The target is an antirestriction protein from Pseudomonadota.

Target sequence: MSNINVETEYPIITVQRVEDDKRMDFLPSALGADYLYGERLIFSWLRELSNDYQGGYWHYYWLSNGAFYMAPDISSKLRLVWANNFFDGEMSADAAGIVATLYGLNHLSSITHSDMLIERYHGLCQHVGHHPESSLIWRAID

Starting nanobody, numbered sequentially along the chain: DVQLQASGGGSVQAGGSLRLSCVASQNLSDFYILGWYRQVPGSQRERVALIPSDITIYAGSVEGRFTISRDNAKNSIYLQMNNLKPEDSAVYYCRAKSVWAYWGQGTQVTVSS

Co-folded model of the target and the binder:
């Protein structure tokens, strides 16, 4: 019963890091009109979730399905703790960025009711399904 | 609006088995996280089992005894509970999450010694 099932392949989602010359256009394109507030929400969520995060530079990423995320430029793992869903675990900065982006998207979409932000939340969740740290990410955003 | 209908609770003796069911009002593929939680009165609700995508995640206290599964054709998730203990007594709630989270009404499980 541990055989590989013949199932529909979900689409391959590629990640493209945003180059320096395109960073100024990224946040308005990704978050829409409220992008300054959206950015602050994402940073604030990671600060709330992780005492290891002390600010710094973030990378921006477009996904081939039209979603996005951002993640701090930190090489060490970050410990995230969220009492509301009983999460306590260490993950890469890439995974932590995805978690913070999902919390920020959820928060901003609840205020703006933006279909674009809701669709990007869905698209980022599709990426989580293939992420090497998917179990940690799912537990953190539950 | 999403509705989740939990069922299958009841009373059993320690060592017994129960199977919980939760039927969703829409396709399970619309959700990223599906799972079961439990709560005794006066305590915090605790996570029992999750089935995001193709993986399963269990609380340590139930691992090896409980099995979460899904049937997409029936819009249903299940919790097979074997070797039940009195400390498993609780109201069990199913939960489905996409952008928003939705809860079932709960089903009571009572395990007597």
């Amino acid at each position: 019963m541990s055989n590989i099932n013949v199932e529909t392949e979900y689409p391959i989602i590629t990640v493209q890091r945003v180059e320096d010359d395109k960073r100024m256009d990224f946040l308005p394109s990704a978050l829409g009109a409220d992008y300054l507030y959206g950015e602050r929400l994402i940073f604030s969520w990671l600060r709330e979730l992780s005492n290891d995060y002390q600010g710094g530079y973030w990378h921006y990423y477009w996904l081939s399905n039209g979603a996005f995320y951002m993640a701090p430029d930190i090489s060490s793992k970050l410990r995230l703790v969220w009492a509301n869903n009983f999460f306590d675990g260490e993950m890469s900065a890439d995974a932590a960025g995805i978690v913070a982006t999902l919390y920020g998207l959820n928060h901003l979409s609840s205020i703006t009711h933006s279909d674009m932000l809701i669709e990007r939340y869905h698209g980022l969740c599709q990426h989580v399904g293939h992420h090497p740290e998917s179990s940690l990410i799912w537990r953190a955003i539950d | 609006d999403v509705q989740l209908q939990a069922s299958g609770g009841g009373s059993v003796q320690a060592g017994g088995s129960l199977r919980l069911s939760c039927v969703a009002s829409q396709n399970l593929s619309d959700f990223y996280i599906l799972g079961w939680y439990r709560q005794v009165p006066g305590s915090q609700r605790e996570r029992v089992a999750l089935i995001p995508s193709d993986i399963t995640i269990y609380a340590g206290s139930v691992e090896g005894r409980f099995t979460i599964s899904r049937d997409n054709a029936k819009n249903s998730i299940y919790l097979q509970m074997n070797n039940l203990k009195p400390e498993d007594s609780a109201v069990y709630y199913c939960r489905a999450k996409s952008v928003w989270a939705y809860w079932g009404q709960g089903t009571q499980v009572t395990v007597s010694s």

All structures here are computed, and every change in binding is a prediction rather than a measurement.

The first step is Y32->I in the nanobody's CDR1, where the tyrosine hydrogen-bonds to the target's H122 and rests against H122, C125 and W138. The modelled interaction gets weaker. Isoleucine keeps the packing, but its side chain cannot hydrogen-bond, which probably explains part of the loss. The starting design remains the incumbent, the best so far.

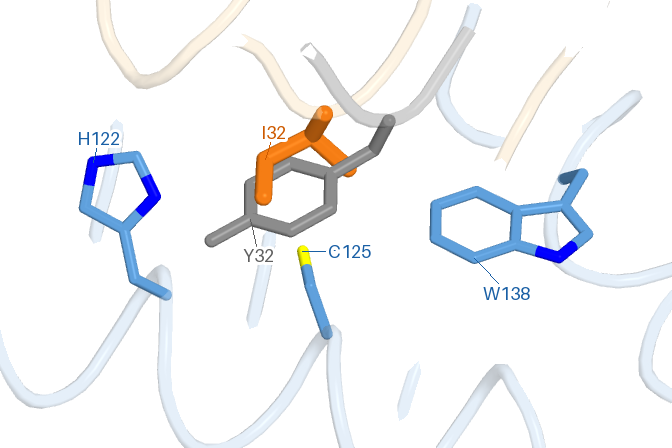
Y32->I beside the target's H122, C125 and W138, with the old side chain gray, the new one orange and target residues blue. These views use one predicted model apiece and draw its polar contacts as dashes; the text follows the consensus of the predictions, so the two can differ.

Next comes I33->W, at a CDR1 residue nestled against the target's W138, I141 and D142. Predicted affinity decreases sharply, and no reliable binding arrangement emerges. The indole ring may be too large for the space that isoleucine fills.

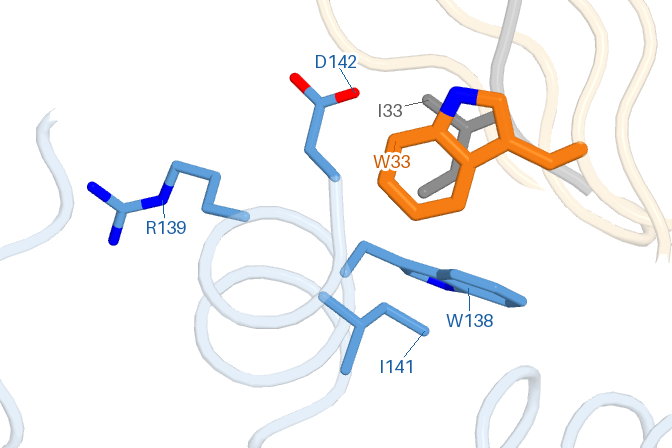
I33->W with the target's W138, R139, I141 and D142.

In CDR3, S98->R replaces a serine that only grazes the target's Y121 and H122. This is predicted to impair binding severely. The nanobody docks differently, with the backbone of R98 hydrogen-bonded to the target's N106, suggesting that the original arrangement cannot accommodate the long, charged side chain.

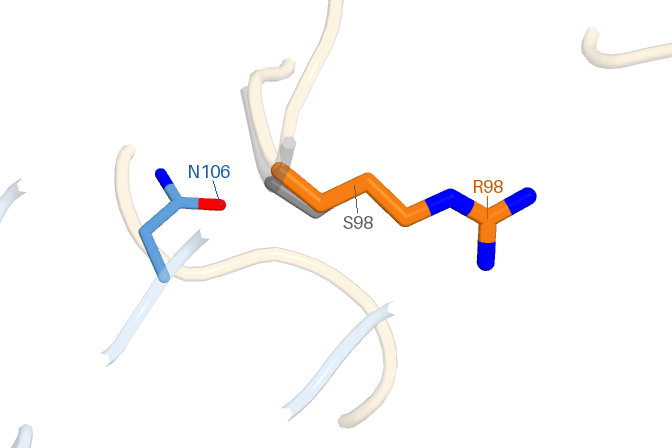
S98->R near the target's N106, with the old binder laid onto the new pose.

P52->A alters a CDR2 proline lying against the target's W138. The replacement is expected to enhance affinity, and it enters the incumbent. Alanine still touches W138, although binder Y32 loses its hydrogen bond to the backbone of the target's H122. The contacts do not explain the gain; removing proline's constraint may let the loop settle better.

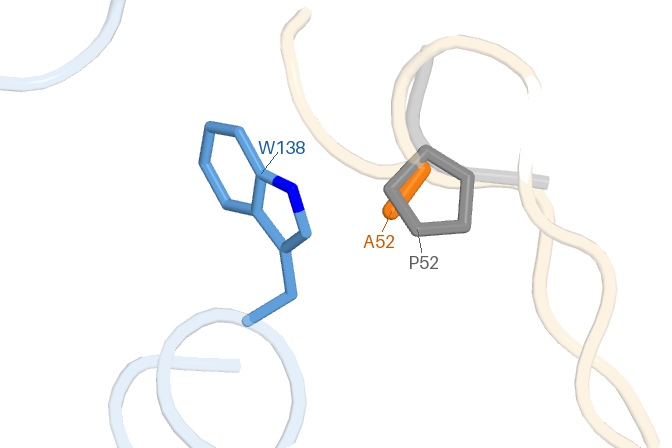
P52->A beside the target's W138.

The next step combines L28->I and D30->K, at CDR1 positions without lasting target contact, with L50->I in CDR2, where leucine touches the target's D142. Predicted binding is improved, and all three are carried forward. I28 and K30 make no persistent contact, I50 only brushes D142, and binder S53 now meets the target's W138. No single replacement can be credited.

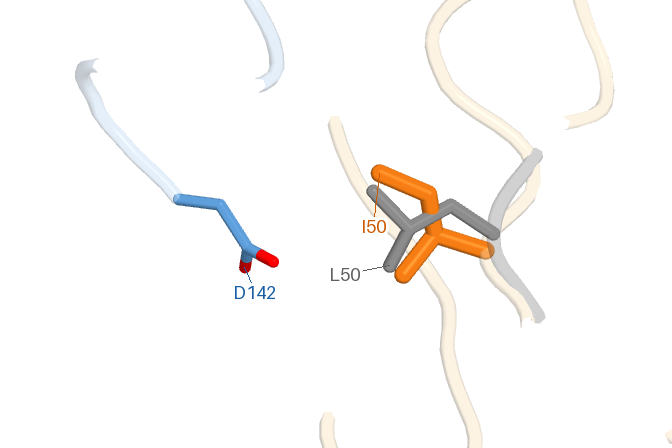
L50->I beside the target's D142.

S29->R, I50->T and A52->P follow together. S29 in CDR1 has no regular partner, I50 skims the target's D142, and A52 leans on W138. Predicted affinity decreases. In a different docking arrangement, R29 forms a salt bridge with the target's E119 and a backbone hydrogen bond to H122, while T50 loses contact and P52 stays against W138. An attractive new charge pair evidently need not outweigh changes elsewhere.

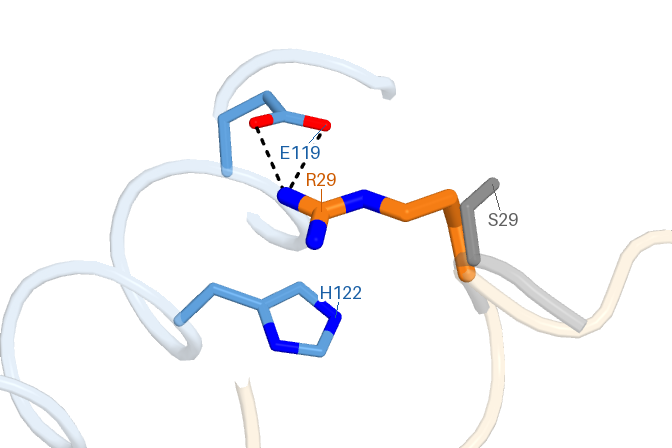
S29->R with the target's E119 and H122, the old binder laid onto the new pose.

A52->G removes the methyl group that touches the target's W138. The modelled interaction gets weaker. G52 has no lasting contact and binder S53 also leaves W138, although binder D54 gains hydrogen bonds to the target's S134 and W138. Alanine probably offers a useful compromise, with more packing than glycine and less constraint than proline.

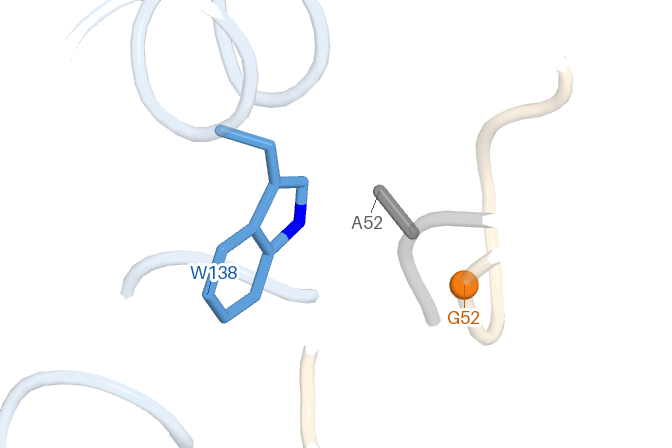
A52->G beside the target's W138.

A52->P returns, now with I55->M and S98->Y. The old residues touch the target's W138, S135 and, lightly, Y121, respectively. The combination is expected to reduce affinity greatly, and it yields no trustworthy complex. It undoes a favorable replacement and adds bulk at position 98, but these effects cannot be separated from that of the methionine.

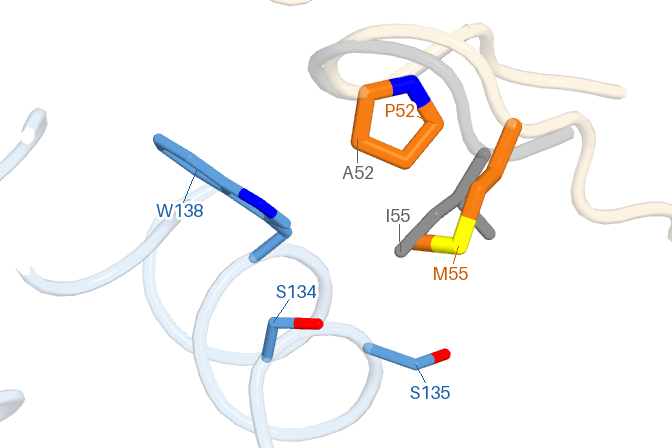
I55->M and A52->P near the target's S134, S135 and W138, with the variant laid onto the earlier pose.

Another step joins I33->L, K97->T and V99->S. I33 touches the target's W138 and D142. In CDR3, K97 hydrogen-bonds to the target's Y121 and lies along D142, while V99 packs against Y121 and H122 and bonds through its backbone to N106. Predicted binding is greatly reduced, with no dependable placement of the nanobody. Shortening two contacting side chains while reshaping another may remove too much support.

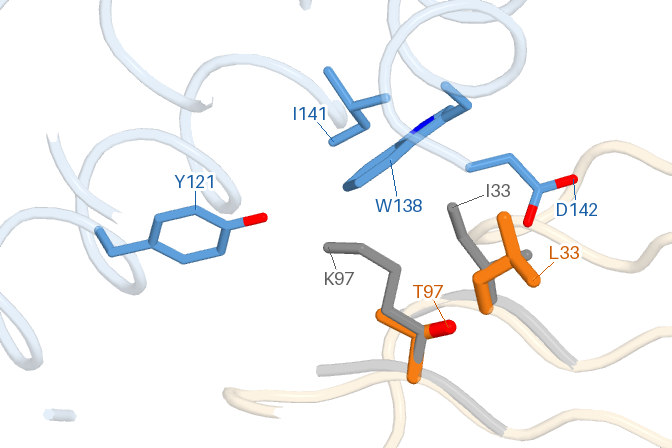
I33->L and K97->T near the target's Y121, W138, I141 and D142, with the variant laid onto the earlier pose.

K30->D, A52->P and I55->L change a lysine without a steady partner and the residues against the target's W138 and S135. Predicted affinity decreases steeply. D30 remains unengaged, and P52 and L55 keep the same partners, so the contacts offer little explanation. Two of these replacements do reverse changes from earlier favorable steps.

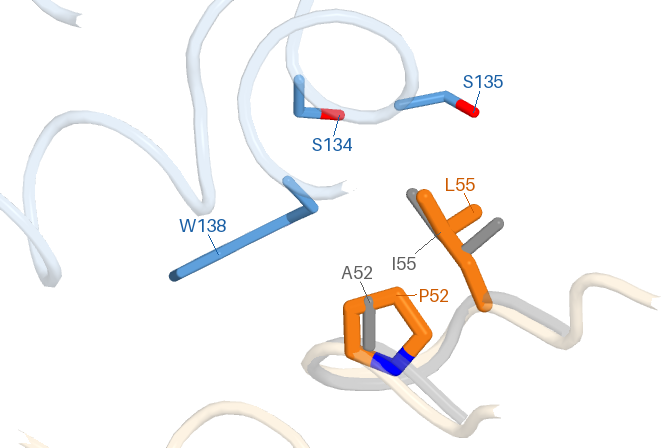
I55->L and A52->P with the target's S134, S135 and W138.

I33->M revisits the residue against the target's W138 and D142. It is predicted to impair binding. Methionine keeps both contacts, but binder Y32 loses its hydrogen bond to the target's H122, and binder R47 loses those to the backbone of N85 and R139. Together with the tryptophan result, this suggests that isoleucine's compact, branched shape matters beyond its hydrophobicity.

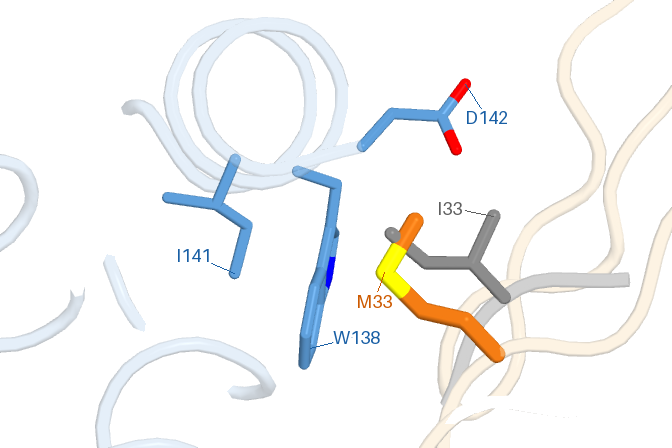
I33->M with the target's W138, I141 and D142.

S29->P changes a CDR1 serine that has no consistent contact with the target. The modelled interaction gets stronger, and this variant becomes the incumbent. Proline makes no lasting contact either, but its neighbors rearrange: binder K30 meets the target's Y10, and binder F31 takes over from Y32 against H122 and C125. Proline plausibly holds the loop in a more suitable shape.

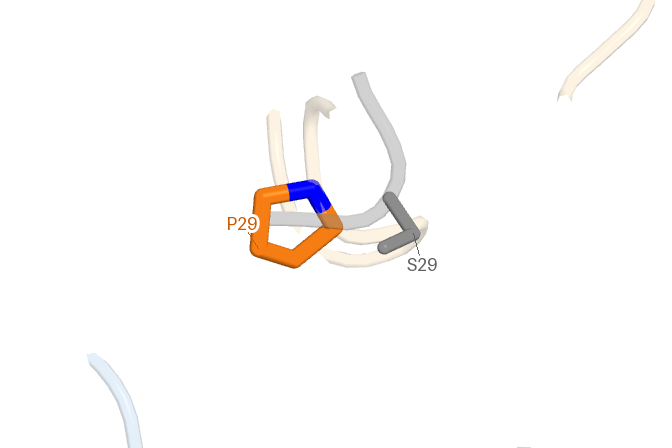
S29->P, with the old binder laid onto the new pose and no target residue close enough to be drawn.

K30->Y replaces a lysine that now forms a salt bridge with the target's E9 and rests on Y10. Predicted binding is essentially unchanged, so the incumbent keeps K30. Tyrosine retains the Y10 contact, and binder D54 gains packing and a hydrogen bond there, perhaps offsetting the lost salt bridge.

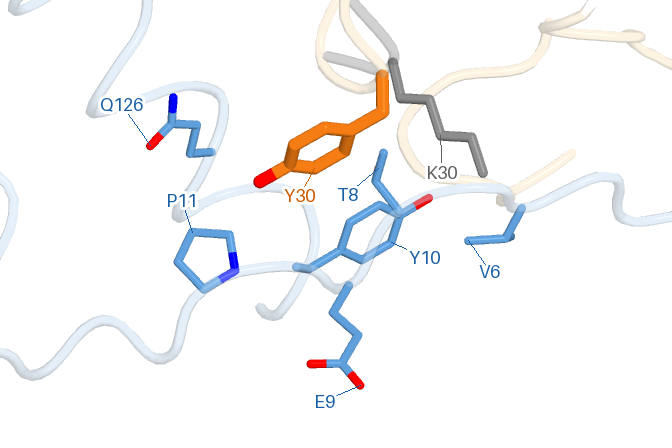
K30->Y among target residues including E9, Y10 and Q126.

In CDR2, D54->Y replaces an aspartate with no persistent partner in the incumbent. This is expected to reduce affinity substantially. The tyrosine reaches the target's Q126, but the nanobody shifts, so making room for the ring may disturb the wider fit.

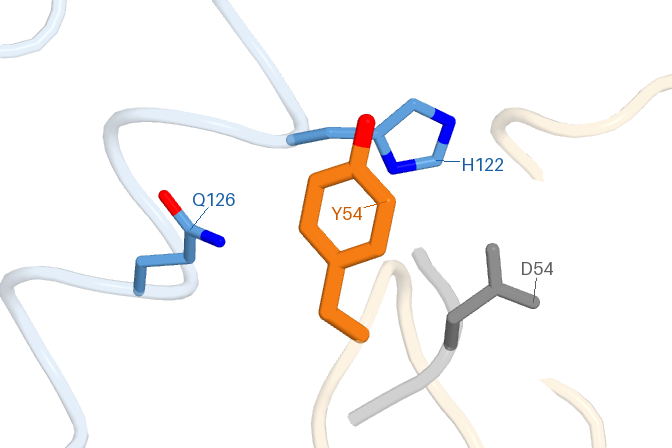
D54->Y near the target's H122 and Q126, with the old binder laid onto the new pose.

F31->G, S53->G and S98->D come together. F31 covers the target's H122, C125 and Q126, S53 grazes G129 and W138, and S98 hydrogen-bonds to H122 and, through its backbone, to Y121. The modelled interaction gets much weaker. D98 preserves those bonds, but the glycines hardly reach the target, and binder K30 leaves the target's Y10. Loss of the phenyl ring is a plausible cause, though it is not tested alone.

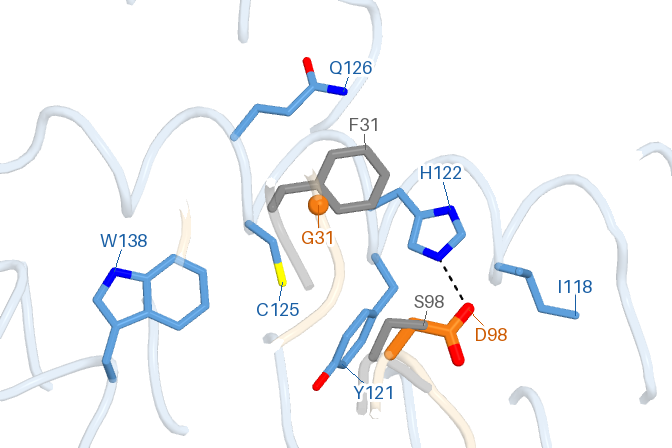
S98->D and F31->G with target residues including Y121, H122, C125 and Q126.

I33->Y, D54->Y and S98->R replace, respectively, the isoleucine against the target's W138, I141 and D142, the unengaged aspartate, and the serine bonded to Y121 and H122. Predicted affinity decreases drastically, and no credible complex forms. Each position has already fared poorly with a bulky replacement alone, so crowding is a reasonable inference.

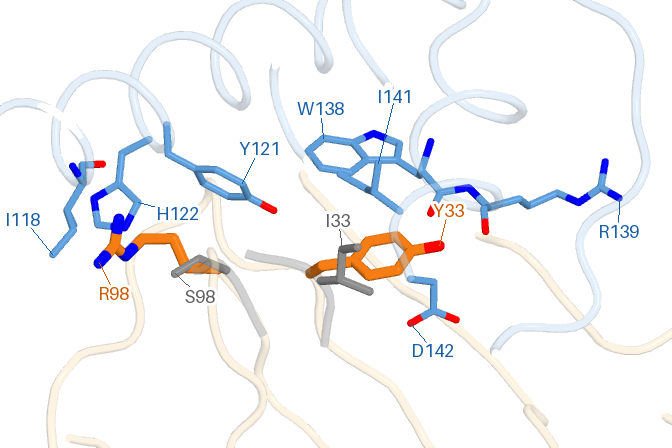
I33->Y and S98->R near the target's Y121, H122, W138 and D142, with the variant laid onto the earlier pose.

The best design overall carries L28->I, S29->P, D30->K, L50->I and P52->A. Its interface is modelled with confidence, and its predicted binding is greatly improved over the start.

Final sequence: DVQLQASGGGSVQAGGSLRLSCVASQNIPKFYILGWYRQVPGSQRERVAIIASDITIYAGSVEGRFTISRDNAKNSIYLQMNNLKPEDSAVYYCRAKSVWAYWGQGTQVTVSS

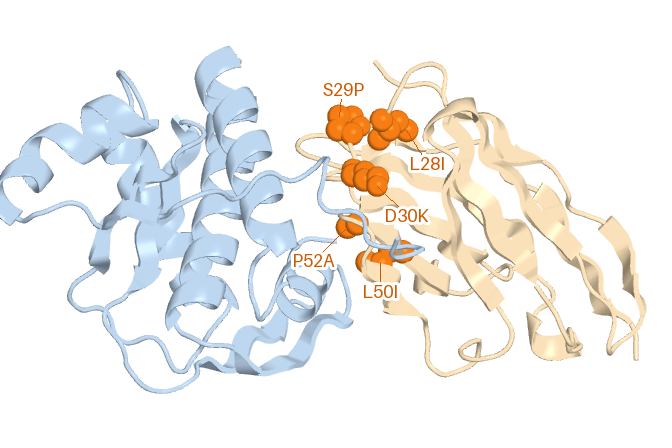
The whole final complex, with the target pale blue, the binder pale orange and side chains that differ from the start as orange spheres.

The predictions favor a binder that surrounds the target's D142 with positive and polar side chains, here R47, R95, K97 and Y37, although most of these were never varied. Around the target's W138, they favor compact hydrophobic residues, with isoleucine at binder position 33 and alanine at 52. The target helix bearing Y121, H122 and C125 appears to suit aromatic packing from F31, a small hydrogen-bonding residue at 98 and hydrophobic contact from V99, with P29 probably positioning CDR1. Beside the target's Y10, lysine and tyrosine serve about equally at binder position 30. The predictions disfavor bulky replacements at binder positions 33, 54 and 98, proline or glycine at 52, and new contacts gained at the cost of the overall fit.